Researcher: What surface does this 77-residue minibinder cover on its target, a DUF4142 domain-containing protein from an unclassified Mesorhizobium?

The target sequence is MASLCRCHCRQKLTGVEFDLAYISGQIVDHQKTVQLLEWEIGSGQDPDVQHFASDILPAVLEHLQMARDVRSKLVNPALADASGQSKK

The starting binder is QRYTLEDIESPEFDGLPVATQRAIKWRVIDQLLADGEMSDAVFLRLLRVTIRRFGESYSPRAVEAIRRGIAALEAAQ

In silico complex, binder last:
Amino acid sequence: MASLCRCHCRQKLTGVEFDLAYISGQIVDHQKTVQLLEWEIGSGQDPDVQHFASDILPAVLEHLQMARDVRSKLVNPALADASGQSKK
Amino acid sequence: QRYTLEDIESPEFDGLPVATQRAIKWRVIDQLLADGEMSDAVFLRLLRVTIRRFGESYSPRAVEAIRRGIAALEAAQ
Repeated sequence: MASLCRCHCRQKLTGVEFDLAYISGQIVDHQKTVQLLEWEIGSGQDPDVQHFASDILPAVLEHLQMARDVRSKLVNPALADASGQSKK
Repeated sequence: QRYTLEDIESPEFDGLPVATQRAIKWRVIDQLLADGEMSDAVFLRLLRVTIRRFGESYSPRAVEAIRRGIAALEAAQ
């Protein structure tokens, strides 16, 4: 569970529903970041920024896949149990 | 006017200048994000457009990362 909570007691979501909303937002944010990096690589005017964007793009894609794996385990607890992994 | 994901996937799009193709692709992405339509399937299609149309602009490392992303998304489909 990747809890990044600005904790306040008004949350109406359950733990799983909150975690799912959080990770879904992270997935969209990473998808947008990938598109911004692609834009810089292909259309940027500064070669150093283009090189930097090319250097970090693999890590962003890896983090996106990790986030997608977390989402998968949240929506299907059987996948989490079959994997034998702790959520810690 | 308004372009779609199908438009940027179309072979007829190839006739536009590359800079125009990139700008239009960005507008499509911005629209999809604003409309809440950036699903995994849509994202996969966008990555495929990147490789097909713009892959030669990218370093080998960036291309490999994108190809790995495509493979992971295809495995989940």

Modeller: It covers a helical face where the target's nonpolar Val34, Trp39, Leu57 and Leu64 lie among glutamines and charged residues such as Glu38, Asp55, Arg68 and Arg71. All structures and binding effects here are model predictions, and experiments might show otherwise.

Researcher: The first variant of the binder is Leu33Ile + Phe43Ile. Leu33 rests against target Lys32, and Phe43 against target Gln31, Val34 and Leu64. Does it improve predicted binding?

Modeller: No, it is a large regression, and the binder cannot be placed reliably. Isoleucine may fail to fill the space of the aromatic ring, though this variant cannot separate the two replacements.

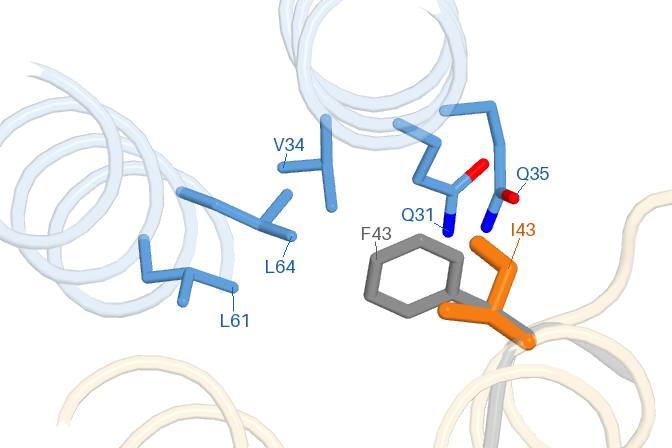
Phe43Ile laid onto the earlier pose, with the old side chain gray, the new one orange, and target residues including Gln31, Val34 and Leu64 blue. Dashes in these pictures mark polar contacts in a single prediction; the discussion ignores those that don't recur across predictions.

Researcher: Thr50 touches and hydrogen-bonds to target Glu38. Is Thr50Val predicted to be the better binder?

Modeller: No, it is predicted worse. Valine keeps the contact but has no hydroxyl for the hydrogen bond. The shapes are similar, so that bond probably matters.

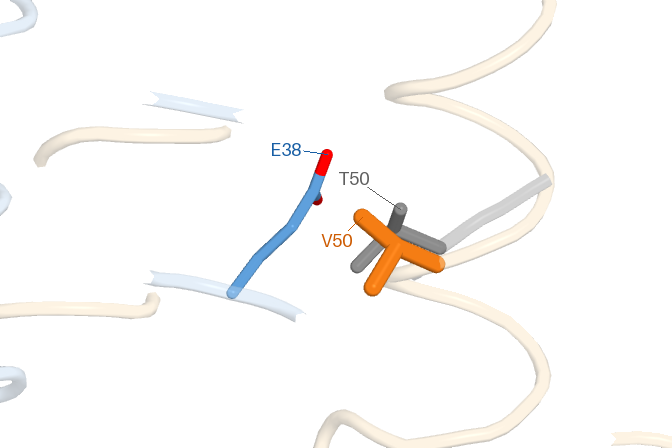
Thr50Val beside target Glu38.

Researcher: Leu73 lies against target Arg68. Does Leu73Glu retain, exceed or fall short of the predicted binding of the running best?

Modeller: It falls far short. Glutamate keeps the contact and adds a salt bridge to Arg68, but binder Arg61 loses its bridge to target Asp55. Leucine may be a better cover for the nonpolar stem of Arg68.

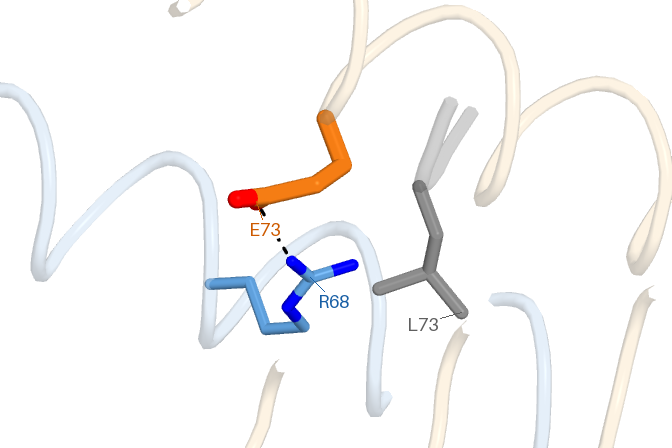
Leu73Glu beside target Arg68.

Researcher: Leu47, in the binder's fourth helix, only grazes target Val34 and Glu38. What consequence does Leu47Pro have?

Modeller: Predicted binding becomes much weaker, with no dependable placement. Proline lacks the backbone NH that a helix needs, so it probably distorts the segment carrying binder Asp40, Phe43 and Thr50.

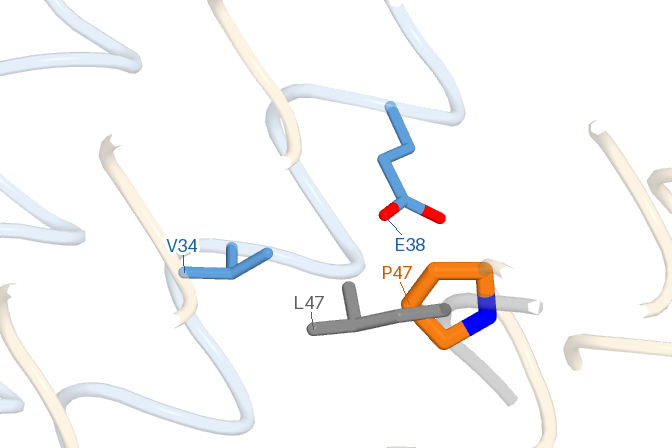
Leu47Pro laid onto the earlier pose, near target Val34 and Glu38.

Researcher: Ala72 sits against target Gln65. Is Ala72His an improvement?

Modeller: No, it is a predicted regression. Histidine still touches Gln65 and adds a hydrogen bond to target Asp69, so the contacts do not explain the loss. The spot may favor a small side chain.

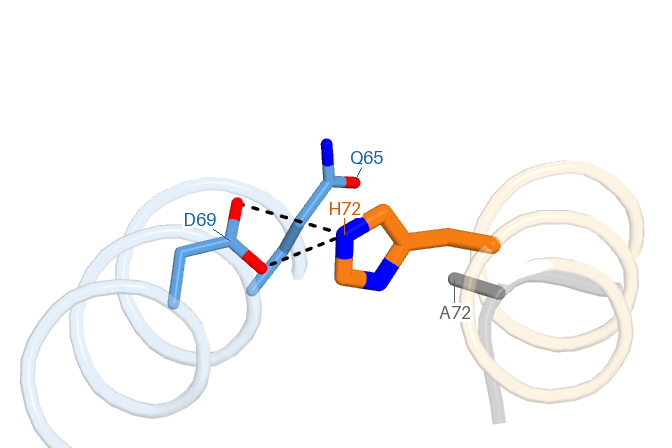
Ala72His with target Gln65 and Asp69.

Researcher: Asp40 touches target Arg68 and forms salt bridges with it and Arg71. Is Asp40Ser predicted to bind better?

Modeller: No, far worse, and the binder's position becomes uncertain. Serine is small and polar but neutral, which suggests that these arginines need a negative partner here.

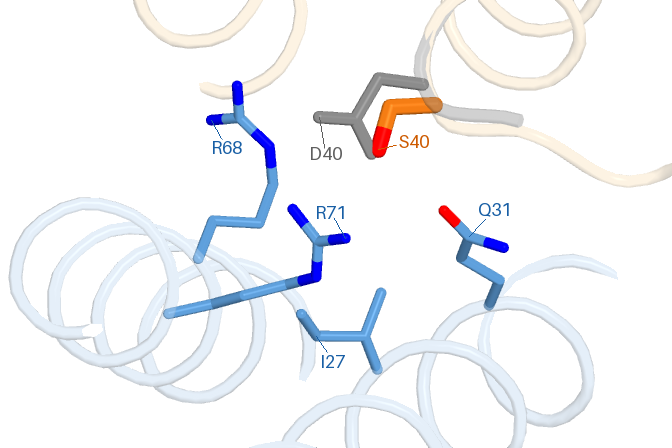
Asp40Ser near target Arg68 and Arg71.

Researcher: Arg61 touches target Asp55 and Pro58, and holds Asp55 through a salt bridge and a hydrogen bond to its backbone. How does Arg61Ile compare with the running best?

Modeller: It roughly retains the predicted binding, and the starting design stays the running best. Isoleucine keeps only the Pro58 contact, while binder Ala65 gains one with target Leu57. Either the Asp55 interactions contribute little or nonpolar contact compensates.

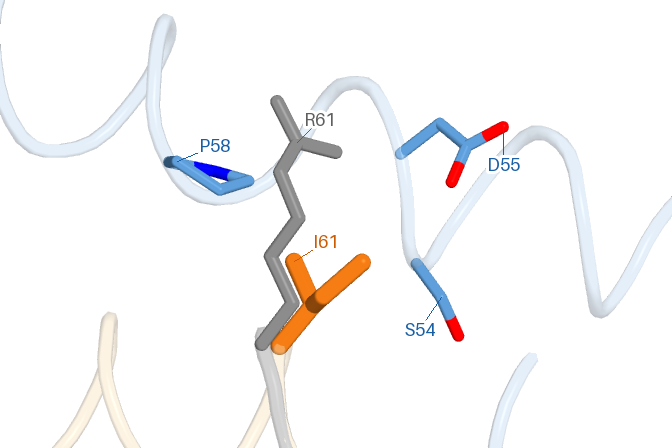
Arg61Ile with target Ser54, Asp55 and Pro58.

Researcher: Take Leu33Ile + Tyr58Leu. Leu33 meets target Lys32, while Tyr58 touches target Glu38 and Ile41 and hydrogen-bonds to the Glu38 backbone. What is the consequence?

Modeller: Predicted binding is essentially unchanged, so neither is kept. Ile33 touches target Val28 as well as Lys32, and Leu58 keeps only Ile41. Gains and losses may cancel. Since isoleucine at 33 is tolerated here, Phe43Ile becomes the likelier cause of the first variant's decline.

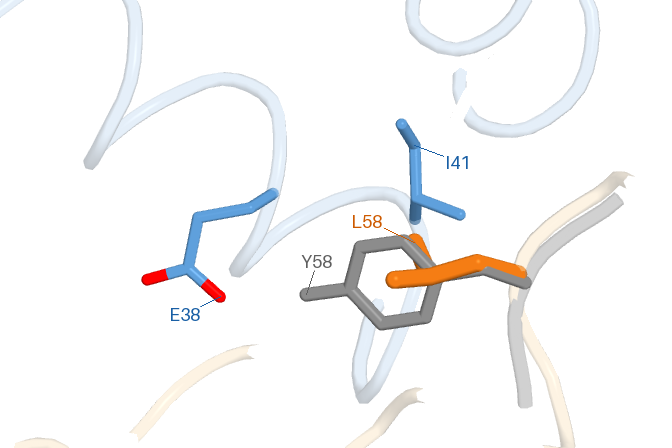
Tyr58Leu with target Glu38 and Ile41.

Researcher: Phe43 lies on target Gln31, Val34 and Leu64, and Thr50 hydrogen-bonds to target Glu38. Does Phe43Leu + Thr50Arg improve binding?

Modeller: No, it is a large predicted regression, and the binder shifts. Leu43 only brushes target Gln35 and Leu64. Arg50 touches target Glu38 and Trp39 and hydrogen-bonds to the Glu38 backbone and Ser43, while binder Asp40 loses its bridge to target Arg71. Losing the ring may again be costly, but either replacement could contribute.

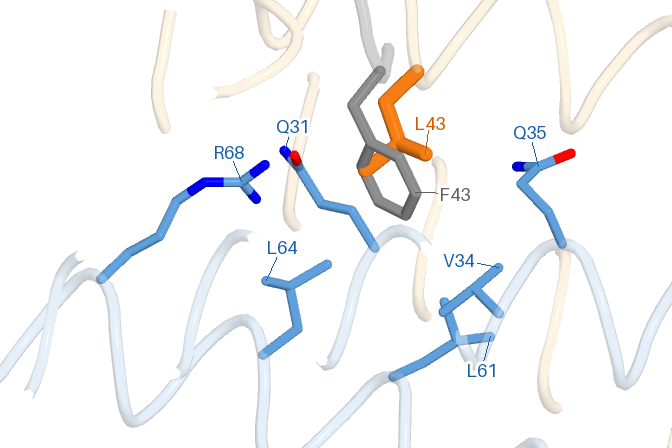
Phe43Leu among target residues including Gln31, Val34, Gln35 and Leu64.

Researcher: Back to Asp40, the partner of target Arg68 and Arg71. Is Asp40Tyr predicted to be the better binder?

Modeller: No, it is predicted far worse, with no trustworthy arrangement of the complex. A large neutral residue does no better than a small one, which points again to the missing charge.

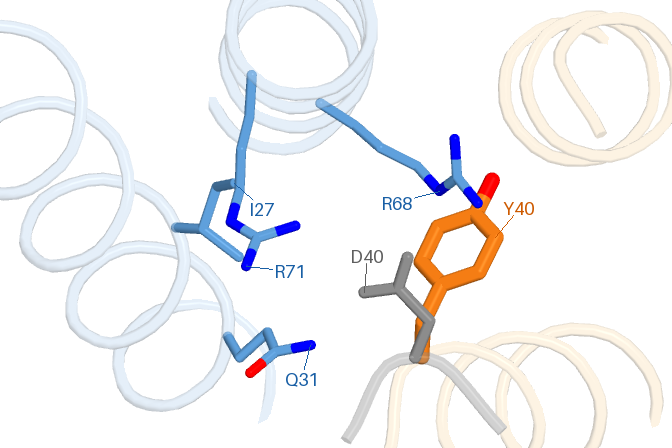
Asp40Tyr near target Arg68 and Arg71.

Researcher: Leu46 skims target Gln35, and Ala72 touches target Gln65. Does Leu46Val + Ala72Val retain, exceed or fall short of the running best?

Modeller: Its predicted binding falls short. Both valines keep the same partners, so the contacts offer little explanation. Valine suits helices less than leucine or alanine, and position 72 may dislike bulk, but neither replacement can be singled out.

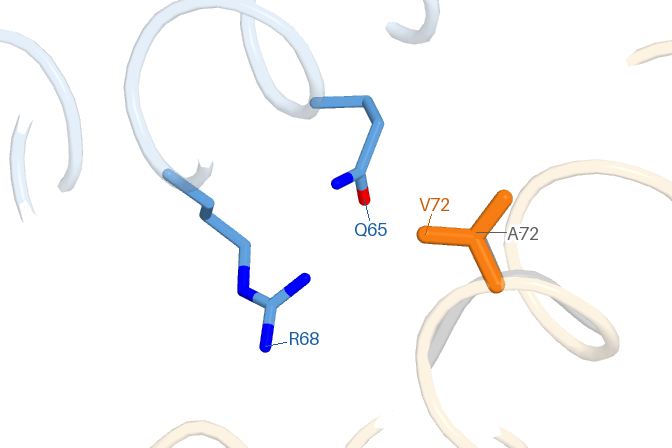
Ala72Val with target Gln65 and Arg68.

Researcher: Ile29 rests on target Gln35. What does Ile29Thr do to binding?

Modeller: Predicted binding becomes stronger, making this the running best. Threonine keeps the Gln35 contact, binder Lys25 gains a hydrogen bond to Gln35, and binder Arg22 reaches target Trp39. A polar neighbor plausibly suits the glutamine's amide better than a hydrocarbon does.

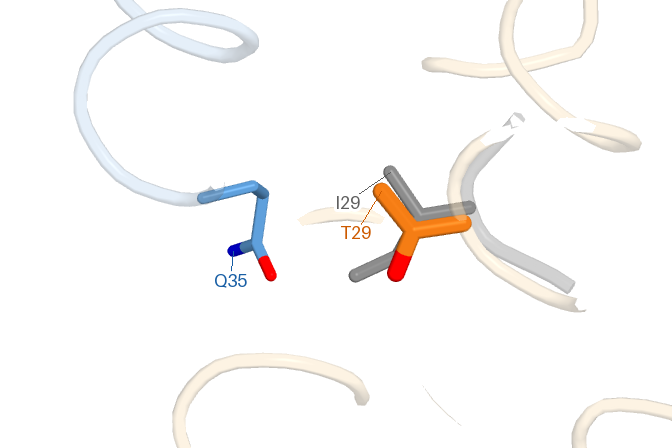
Ile29Thr beside target Gln35.

Researcher: Lys25 now has that hydrogen bond to target Gln35, plus a salt bridge to target Glu38. Is Lys25Phe an improvement?

Modeller: No, it is a predicted regression. Phenylalanine makes neither interaction and hardly reaches Glu38. This polar patch probably favors a positively charged hydrogen-bond donor.

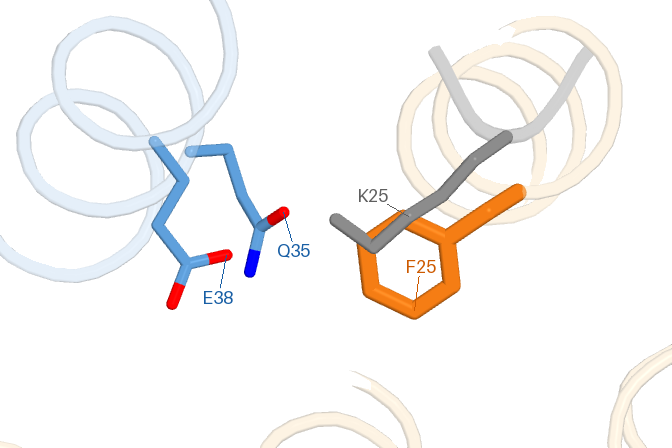
Lys25Phe with target Gln35 and Glu38.

Researcher: Thr29 touches target Gln35, and Ser39, in a binder loop, has marginal contact with target Gln31. Is Thr29Glu + Ser39Asp predicted to bind better?

Modeller: Yes, it is predicted better and becomes the running best. Glu29 touches and hydrogen-bonds to Gln35, despite the like charge of target Glu38 nearby, while Asp39 has no lasting target contact. The backbones of binder Trp26 and Met38 gain hydrogen bonds to Gln35 and Gln31 respectively, and binder Phe43 reaches target Leu61. In exchange, binder Lys25 loses its bond to Gln35 and Asp40 its bridge to target Arg68. The new bonds may explain the gain, but the credit belongs to the pair.

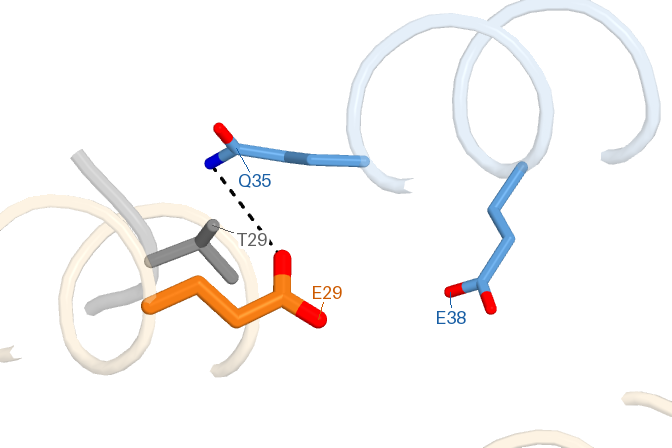
Thr29Glu with target Gln35 and Glu38.

Researcher: Ala65 nestles against target Leu57 and Pro58. Where does Ala65Arg stand against the running best?

Modeller: It falls short in predicted binding. Arginine touches target Pro58, Leu61 and Glu62 and hydrogen-bonds to the Leu61 backbone, but leaves Leu57. Binder Glu29 also loses its bond to target Gln35. The long side chain may disturb the fit across the interface.

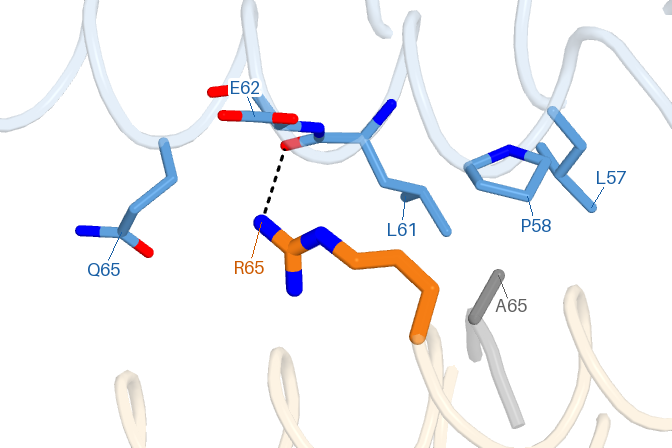
Ala65Arg with target Leu57, Pro58, Leu61 and Glu62.

Researcher: Leu33 still lies against target Lys32. What consequence does Leu33Val have?

Modeller: Predicted binding becomes weaker. Valine still touches Lys32, but binder Trp26 and Glu29 lose their hydrogen bonds to target Gln35. Given the earlier tolerance of isoleucine, reduced size is a likelier cause than branching near the backbone.

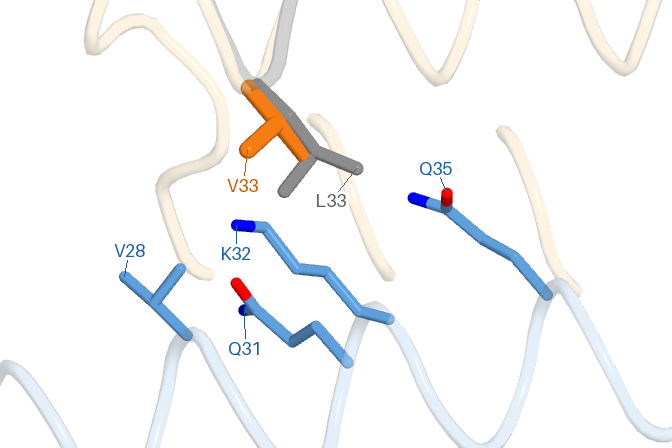
Leu33Val near target Val28 and Lys32.

Researcher: Asp40 now touches target Arg68 and bridges to Arg71, while Leu47 lightly contacts target Val34 and Glu38. Does Asp40Tyr + Leu47Ala improve binding?

Modeller: No, it is a large predicted regression, without a reliable placement. Asp40Tyr alone did the same to the starting design, so this says little about alanine at 47.

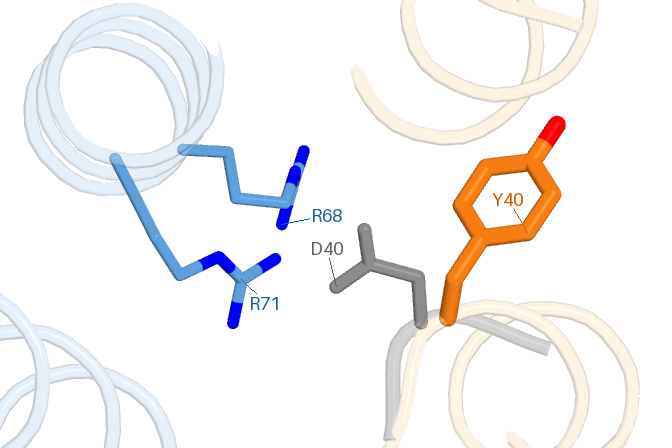
Asp40Tyr laid onto the earlier pose, near target Arg68 and Arg71.

Researcher: Thr50 still touches and hydrogen-bonds to target Glu38. Is Thr50Arg on its own predicted to be the better binder?

Modeller: No, it is predicted worse. Arginine forms a salt bridge with Glu38, but binder Tyr58 loses its bond to that residue's backbone, and binder Glu29 its bond to target Gln35. Together with the valine result, this suggests the position needs both compactness and a hydroxyl.

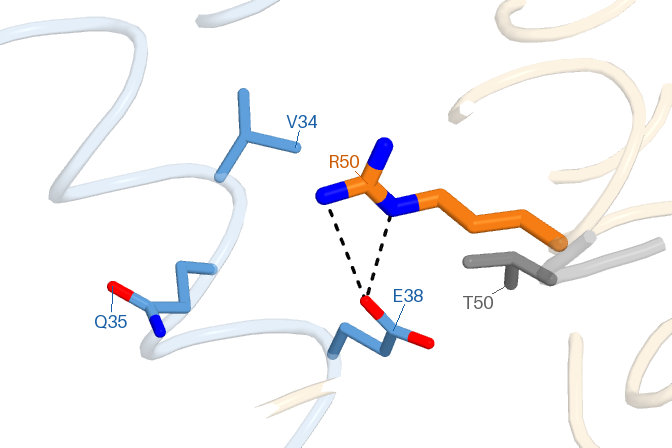
Thr50Arg with target Val34, Gln35 and Glu38.

Researcher: Which design is best overall?

Modeller: The one carrying Ile29Glu + Ser39Asp, reached by way of Thr29. It is predicted to bind far better than the start, and its interface is modelled with confidence.

Its sequence is QRYTLEDIESPEFDGLPVATQRAIKWRVEDQLLADGEMDDAVFLRLLRVTIRRFGESYSPRAVEAIRRGIAALEAAQ

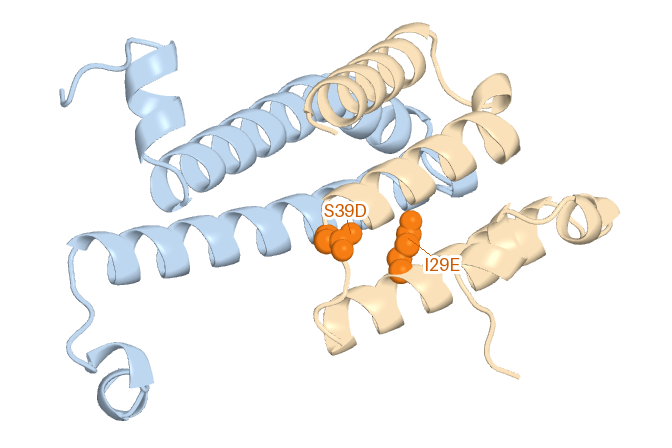
The final complex, with the target pale blue, the binder pale orange, and the side chains that differ from the start as orange spheres.

Researcher: What does this target want from a binder?

Modeller: The predictions favor a negative charge at binder position 40, facing target Arg68 and Arg71, and probably an aromatic ring at 43, over target Val34, Leu61 and Leu64, though that ring was never replaced alone. Around target Gln35 and Glu38 they favor polar partners: lysine at 25, threonine at 50, and threonine at 29 or, better, glutamate there paired with Asp39. Leucine-sized nonpolar side chains suit 33 and 73, and alanine suits 65 and 72. Position 61 is more forgiving, as 58 may be. Binder Arg22 and Trp26 cover target Trp39 but remain untested.

The predictions disfavor a neutral residue at 40, proline at 47 and extra bulk at 50, 65 or 72. A new salt bridge or hydrogen bond is not enough by itself, since those added at 50, 65, 72 and 73 all came with weaker predicted binding.